User: The target is a bacterial BrnT family toxin: MSAFEYDEAKSQANLEKHGISFSDAQAIWADPDALEVQARSEDEPRFLVIGMIGQKHWSAVVTYRGTITRLISVRRSRKSEVYLYES

The starting binder is a nanobody: QVQLVESGGGLVQPGGSLRLSCAASRSDISRYIVGWYRQAPGKERESVASHFRRGRTYYADSVKGRFTISRDNAKNTVYLQMNSLKPEDTAVYYCTTLLADYGEGSWGQGTQVTVSS

Predicted complex (target, then binder):
Amino acid sequence: MSAFEYDEAKSQANLEKHGISFSDAQAIWADPDALEVQARSEDEPRFLVIGMIGQKHWSAVVTYRGTITRLISVRRSRKSEVYLYES
Amino acid sequence: QVQLVESGGGLVQPGGSLRLSCAASRSDISRYIVGWYRQAPGKERESVASHFRRGRTYYADSVKGRFTISRDNAKNTVYLQMNSLKPEDTAVYYCTTLLADYGEGSWGQGTQVTVSS
Repeated sequence: MSAFEYDEAKSQANLEKHGISFSDAQAIWADPDALEVQARSEDEPRFLVIGMIGQKHWSAVVTYRGTITRLISVRRSRKSEVYLYES
Repeated sequence: QVQLVESGGGLVQPGGSLRLSCAASRSDISRYIVGWYRQAPGKERESVASHFRRGRTYYADSVKGRFTISRDNAKNTVYLQMNSLKPEDTAVYYCTTLLADYGEGSWGQGTQVTVSS
């Protein structure tokens, strides 16, 4: 279990744009079948975590700072990401 | 965040066999799609085999029928069994989690496989 961090202003913007705050998005990590893949990055390594909250698939972009998970953005999963999750 | 370490490479004659291991720590390998990639000198890195979480596998045409990827979640390890090895299989072999379409992943040191008379 890791602790989370994020920029509160970015969380509010994410809620307005994508319909979920970073606080609520932490429920992705309650999915025992959540899938993590490496994401494109030029500087700090980033990862895409795909998981379900209820009947919806969400994709979170994160970085790791030691044991802390930093949320960068969260949106509904694309069809290709759902395919990977179910494979 | 998961940490993967490759081992099992070596020098082998054509037609020989090797088994590579990809040992995971800091997280359960069962949560990841894991692939083997290889890079020969002067060539780009290429995908060799992948093992999806629910058992589906992918193999490059050049290794299909000769290489077998397998998963042992209890040992937190993914294996690549390489049979009927050819000189063109000579490369550094890497294991890593699935890479997104847009980027290069984080790569370890890899394990050298050399197929030579």

Where do they meet?

Advisor: The nanobody covers a target strand running from Leu35 to Gln38, the loop before it, and the target's C-terminal end, Tyr83 to Ser87. CDR1 lies against the start of that strand, CDR2 reaches the loop and the C-terminal end, and CDR3 meets target Val37, Gln38 and Leu84. Numbering is sequential along each chain, with no antibody scheme, and all mutations are in the binder. Every structure and binding effect described here is computed, not measured.

User: Take Tyr32→Ser together with Arg53→Gly. Is this mutant's predicted binding stronger or weaker?

Advisor: Binder Tyr32 rests against target Glu36, while binder Arg53 lies on target Leu35 and hydrogen-bonds to the target backbone at Asp33 and Tyr85. Predicted binding is far weaker, and no reliable pose emerges. Removing two large side chains probably strips away much of the interface, though this pair cannot show how much each matters. The starting design remains the running best.

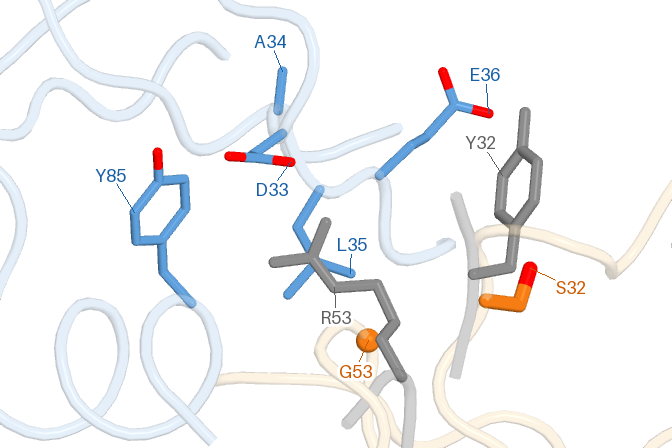
Binder mutations Tyr32→Ser and Arg53→Gly, with old side chains in gray, new ones in orange, and target Asp33, Ala34, Leu35, Glu36 and Tyr85 in blue. Throughout, dashed lines are the polar contacts of just the one model drawn; the discussion ignores those that don't recur across predictions.

User: Is Tyr32→Arg alone expected to increase affinity?

Advisor: It replaces the ring lying on target Glu36, and a decrease is expected. The binder cannot be placed with confidence. A positive charge near a glutamate looks attractive, but apparently does not make up for the ring's flat surface. Tyrosine stays.

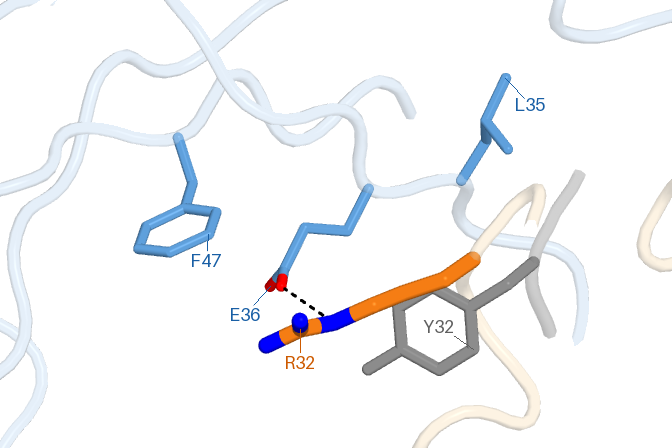
Tyr32→Arg with target Leu35, Glu36 and Phe47.

User: Does Arg54→Ser improve or worsen modelled binding?

Advisor: Binder Arg54, in CDR2, lies along target Glu86 and Ser87 and hydrogen-bonds to the target backbone at Tyr85 and Ser87. Serine worsens modelled binding greatly and is dropped. There is no trustworthy pose to inspect, but serine is probably too short to span the target's C-terminal end.

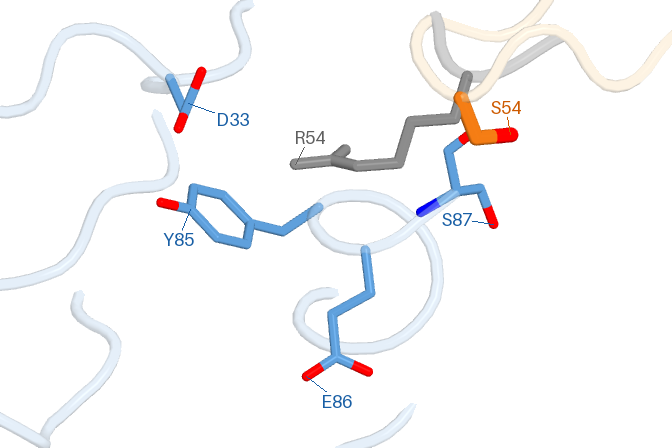
Arg54→Ser with target Asp33, Tyr85, Glu86 and Ser87.

User: Describe the change in predicted affinity from Leu99→Arg.

Advisor: This CDR3 leucine only grazes target Gln38. With arginine, predicted affinity rises, and the mutant becomes the running best. The new side chain settles against Gln38, and binder Asp101 gains contact with target Arg40. A longer side chain with a polar tip plausibly suits this polar stretch better.

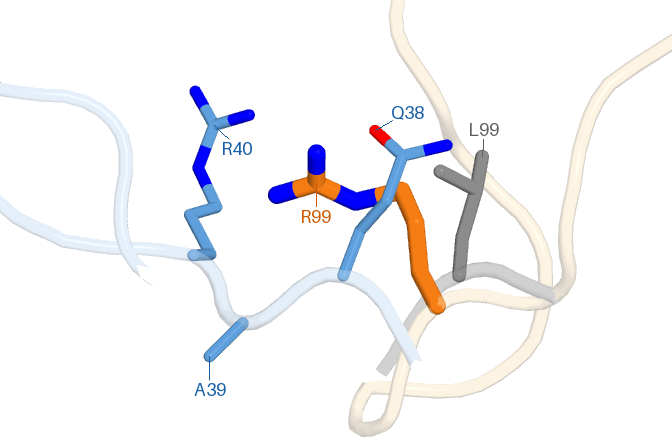
Leu99→Arg with target Gln38, Ala39 and Arg40.

User: Choose a label for Leu98→Val: beneficial, detrimental or neutral.

Advisor: Binder Leu98 sits against target Leu84 and shares a backbone hydrogen bond with target Gln38. The mutation is predicted to be detrimental, so leucine stays. Valine merely brushes target Val37 and Gln38, and binder Arg53 loses a hydrogen bond to the backbone of target Ala34. The shorter side chain probably cannot reach the hydrophobic surface of the target's helix.

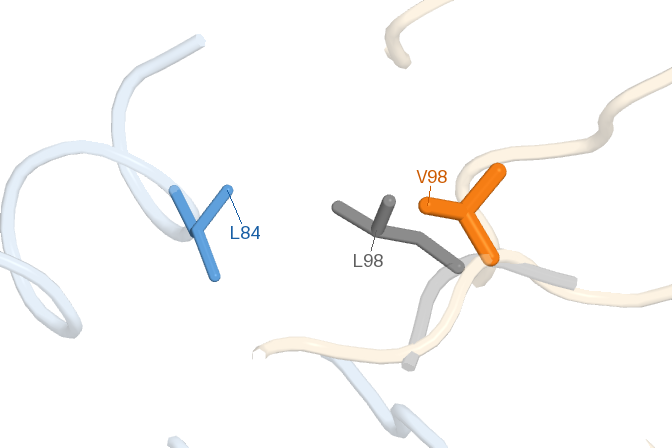
Leu98→Val with target Leu84.

User: Is the Ile33→Val mutant predicted to bind more strongly or more weakly?

Advisor: Binder Ile33, in CDR1, touches both Leu35 and Leu84 of the target. The mutant is predicted to bind more weakly and is set aside. Valine keeps only a faint contact with Leu35, which suggests that even one methyl group matters for filling this space.

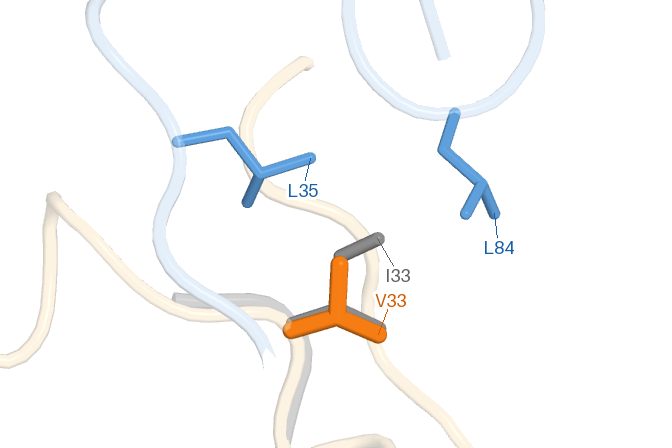
Ile33→Val with target Leu35 and Leu84.

User: Should I expect Ala100→Leu to increase affinity?

Advisor: Binder Ala100, in CDR3, holds target Gln38 through a backbone hydrogen bond alone. An increase is expected, making this the running best. Leucine keeps that bond and adds contact with target Val37. The extra hydrophobic packing seems to outweigh two losses at target Glu36: its backbone bond with binder Arg31 and its close contact with binder Tyr32.

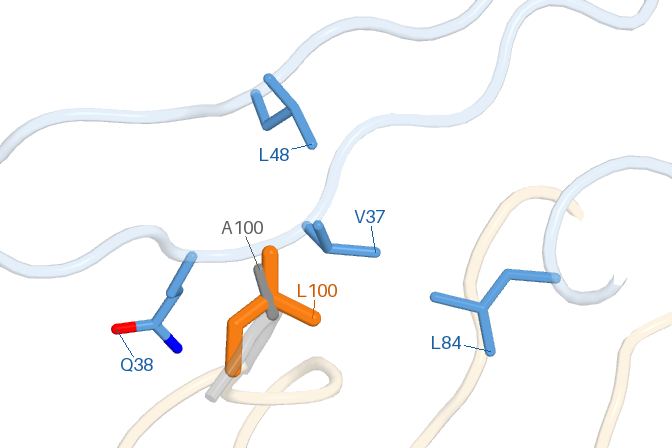
Ala100→Leu with target Val37, Gln38, Leu48 and Leu84.

User: Can you tell me whether Tyr32→Phe improves or worsens binding?

Advisor: In the running best, the tyrosine hardly reaches target Glu36. Phenylalanine improves predicted binding and is carried forward. Its ring rests on Glu36, and binder Arg31 regains its backbone bond to that residue. Shedding the hydroxyl may let the ring and its loop sit closer to the strand.

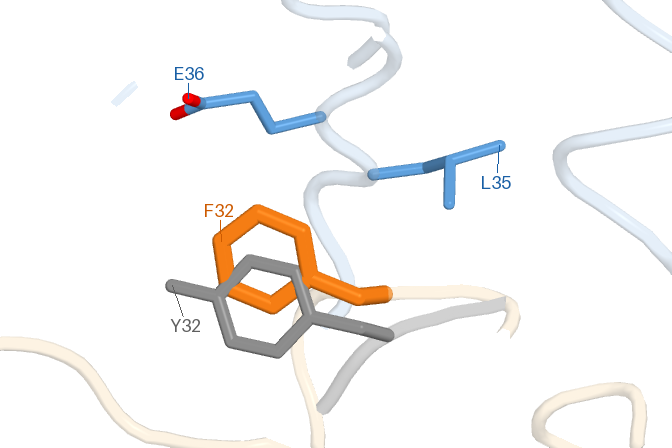
Tyr32→Phe with target Leu35 and Glu36.

User: What happens to predicted affinity with Arg53→Tyr?

Advisor: Binder Arg53 now hydrogen-bonds to the target backbone at Asp33, Ala34 and Tyr85, and lies across target Leu35. Predicted affinity falls sharply, with no dependable pose, so arginine stays. Its guanidinium group can donate hydrogen bonds to several carbonyls at once, which a single hydroxyl presumably cannot replace.

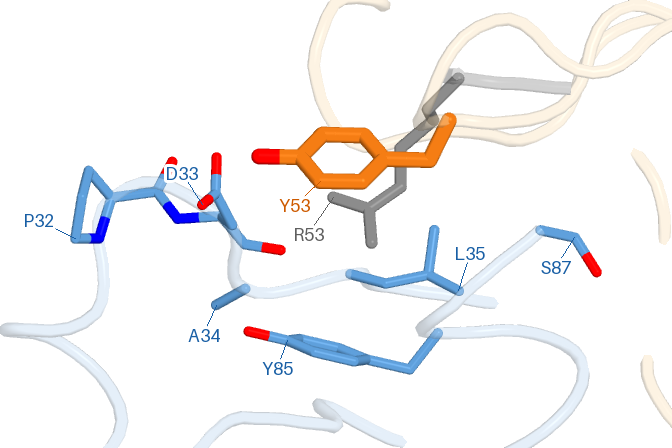
Arg53→Tyr with target residues including Asp33, Ala34, Leu35 and Tyr85.

User: Is Gly105→Glu beneficial, detrimental or neutral?

Advisor: This CDR3 glycine has no lasting contact with the target. The prediction is strongly detrimental, and glycine is retained. Glutamate makes no lasting contact either, so the contacts do not explain the result. The loop may need glycine's small size or backbone freedom.

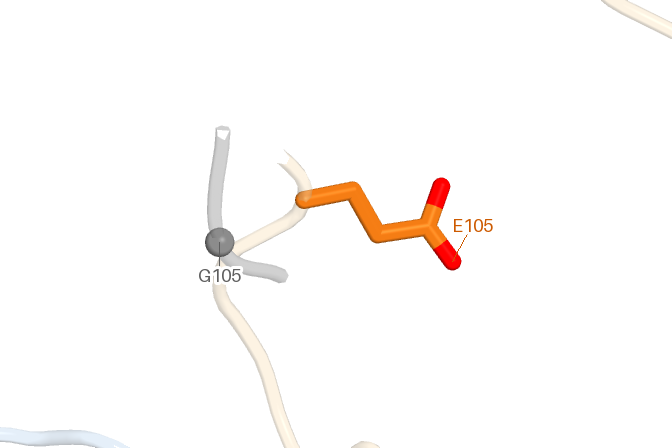
Gly105→Glu, with no target residue near enough to draw.

User: Pick the word for predicted binding after Arg99→Gly: stronger or weaker?

Advisor: The arginine leans on target Gln38. Predicted binding is weaker without it, so the running best stands. Glycine just skims target Val37 and Gln38, and binder Thr96 and Thr97 lose their hydrogen bonds to Gln38. Less packing and a more flexible backbone probably loosen this part of CDR3.

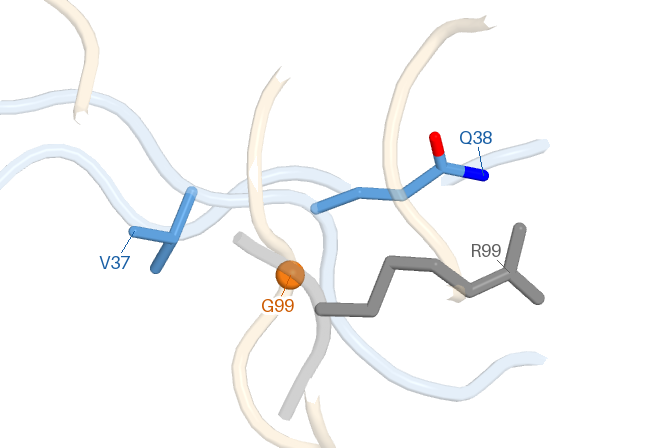
Arg99→Gly with target Val37 and Gln38.

User: Is Tyr102→Lys expected to raise affinity?

Advisor: Binder Tyr102, in CDR3, does not consistently touch the target. A decrease is expected, and the mutant is passed over. Lysine makes no steady contact itself. Binder Arg54 gains a salt bridge to target Asp33, but binder Arg53 loses its bond to target Ala34, and binder Thr96 and Thr97 each lose one to target Gln38. The effect therefore looks indirect.

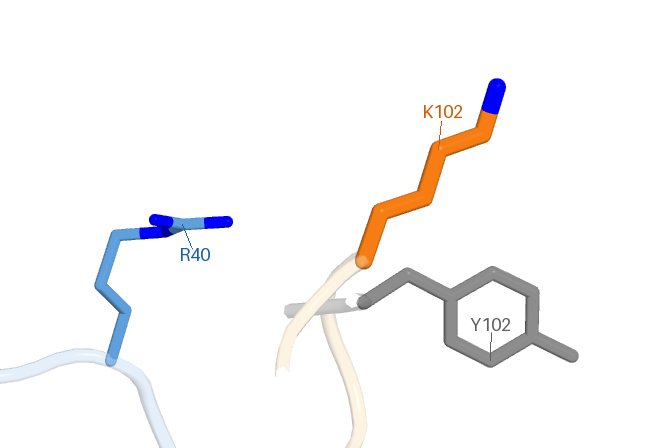
Tyr102→Lys with target Arg40.

User: Does Phe32→Leu make computed binding better or worse?

Advisor: The ring being replaced lies on target Glu36. Computed binding becomes much worse, so phenylalanine stays. Leucine has no stable hold on the target, and binder Arg31 loses its backbone bond with Glu36 while gaining a bond to the backbone of target Pro32. Binder Gln1 also leaves target Phe47, and binder Arg53 loses its bond to target Ala34. Hydrophobicity alone seems insufficient here.

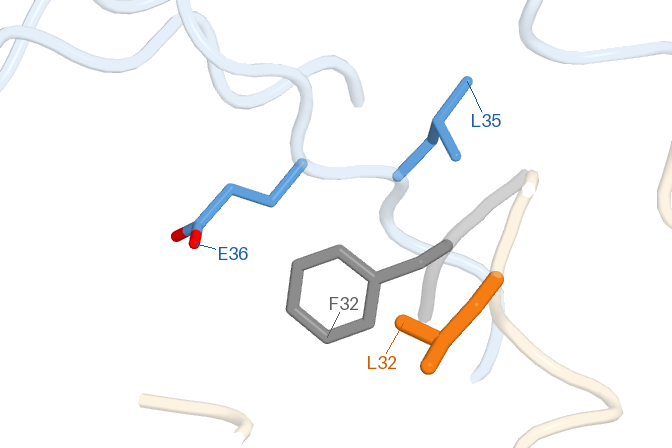
Phe32→Leu with target Leu35 and Glu36.

User: How does predicted affinity respond to Ile33→Phe?

Advisor: The isoleucine nestles against target Leu35 and Leu84. Predicted affinity drops steeply, no convincing pose is found, and the mutation is discarded. The ring is probably too bulky. Since valine also does worse, this space appears to be closely matched to isoleucine.

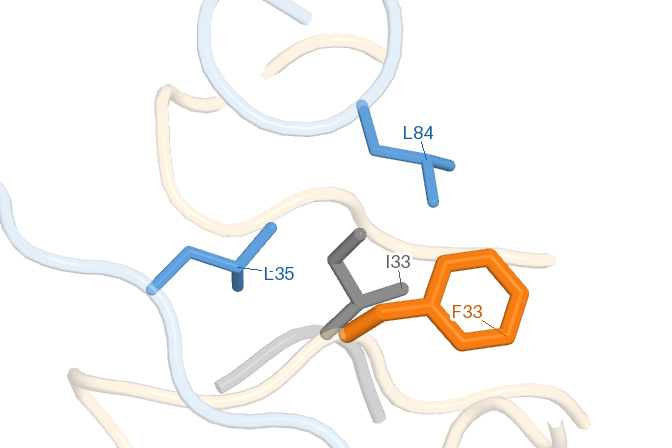
Ile33→Phe with target Leu35 and Leu84.

User: Which label fits Asp101→Trp: beneficial, detrimental or neutral?

Advisor: Binder Asp101, in CDR3, lies against target Arg40. The predicted effect is detrimental, so aspartate remains. Tryptophan touches more of the target, covering Gln38, Ala39 and Arg40, but that may not repay the loss of a negative charge beside the arginine.

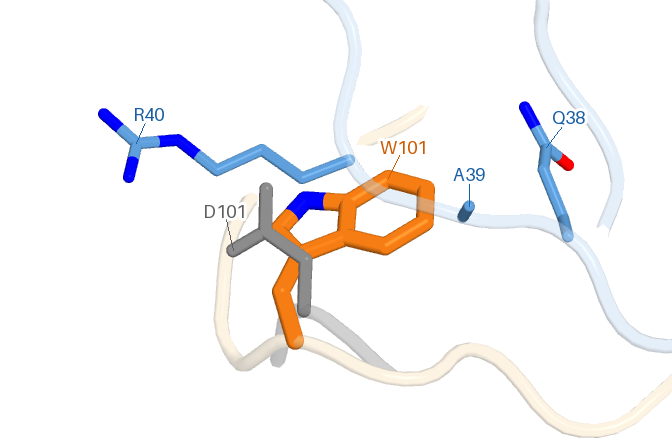
Asp101→Trp with target Gln38, Ala39 and Arg40.

User: Take Val34→Ile together with Tyr102→Lys. Stronger or weaker?

Advisor: Neither binder Val34, in CDR1, nor binder Tyr102 has a persistent target contact. Predicted binding is stronger, and both mutations enter the running best. The new side chains also lack steady contacts, but binder Arg99 gains a hydrogen bond to target Gln38. Because the lysine alone does worse on the same background, isoleucine appears to make the difference, perhaps by adjusting packing within the nanobody. Whether it helps without the lysine is unknown.

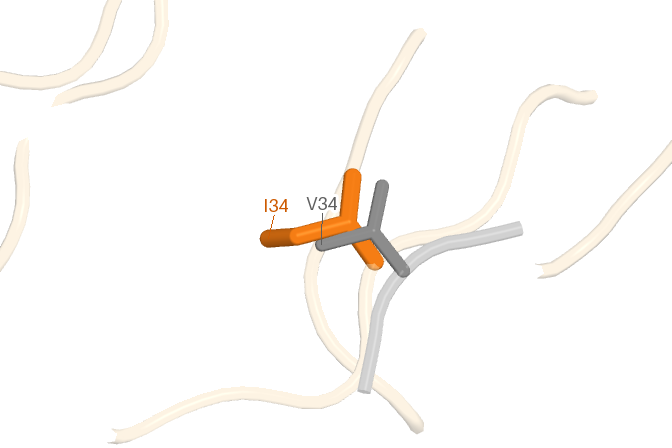
Val34→Ile, with no target residue near enough to draw.

User: On this background, is Phe32→Leu expected to increase affinity?

Advisor: The phenylalanine still rests on target Glu36. A large decrease is expected, and the ring is kept. Leucine only grazes target Leu35 and Glu36, and the backbone of binder Thr97 loses its hydrogen bond to target Gln38. The same outcome on two backgrounds supports a preference for an aromatic ring.

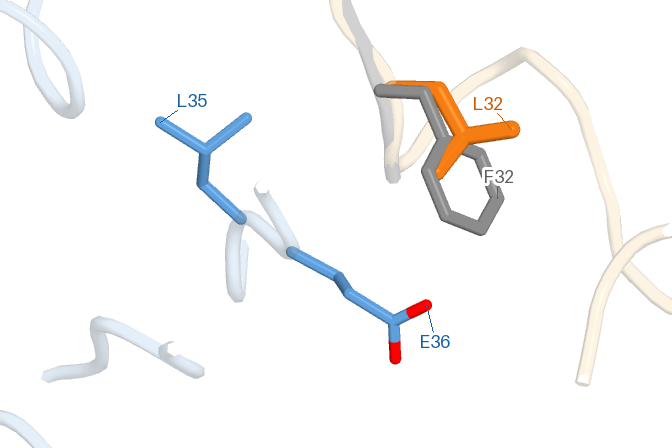
Phe32→Leu with target Leu35 and Glu36.

User: Does Arg31→Phe improve or worsen predicted binding?

Advisor: Binder Arg31, in CDR1, holds target Glu36 by both a backbone hydrogen bond and a salt bridge. The mutation worsens predicted binding and is not kept. The backbone bond survives, and binder Ile33 gains contact with target Leu84, but the salt bridge disappears. That lost charge pair is the likely cost.

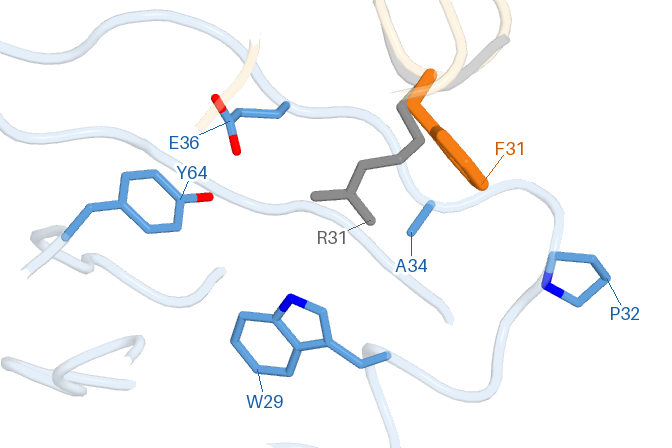
Arg31→Phe with target Trp29, Pro32, Ala34, Glu36 and Tyr64.

User: Which design is best overall?

Advisor: The one carrying Tyr32→Phe, Val34→Ile, Leu99→Arg, Ala100→Leu and Tyr102→Lys. Its predicted binding is far better than the starting design's, and its interface is modelled with confidence.

Its sequence is: QVQLVESGGGLVQPGGSLRLSCAASRSDISRFIIGWYRQAPGKERESVASHFRRGRTYYADSVKGRFTISRDNAKNTVYLQMNSLKPEDTAVYYCTTLRLDKGEGSWGQGTQVTVSS

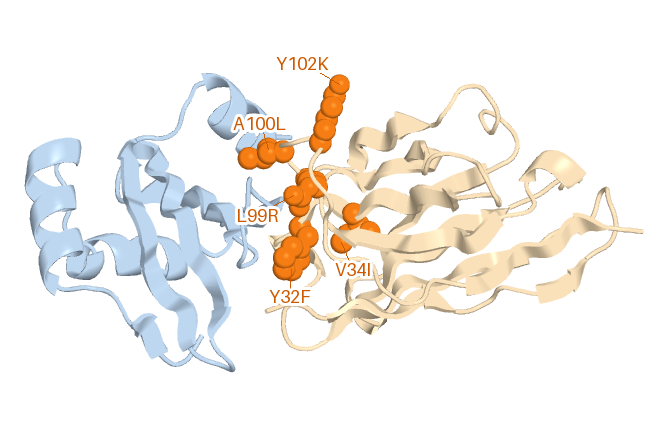
The whole final complex, with the target in pale blue, the binder in pale orange, and side chains that differ from the start as orange spheres.

User: What does this target want from a binder?

Advisor: The predictions favor a binder that pairs its backbone with the target strand at Glu36 and Gln38 while also holding the C-terminal end. In CDR1, that means arginine at 31 for a salt bridge to target Glu36, an aromatic ring at 32, preferably phenylalanine, and isoleucine at 33 against target Leu35. In CDR2, they favor arginines at 53 and 54, long enough to hydrogen-bond to the target's backbone.

In CDR3, leucines at 98 and 100 cover the target's hydrophobic Val37, Leu48 and Leu84. Binder Thr96, Thr97 and Arg99 hydrogen-bond to target Gln38, and aspartate at 101 sits beside target Arg40. Away from direct contact, the predictions favor glycine over glutamate at 105, and lysine at 102 only alongside isoleucine at 34.

They argue against removing the ring at binder position 32, shrinking or enlarging 33, shortening 98 or 99, replacing the CDR2 arginines, or trading the charges at 31 and 101 for aromatic bulk.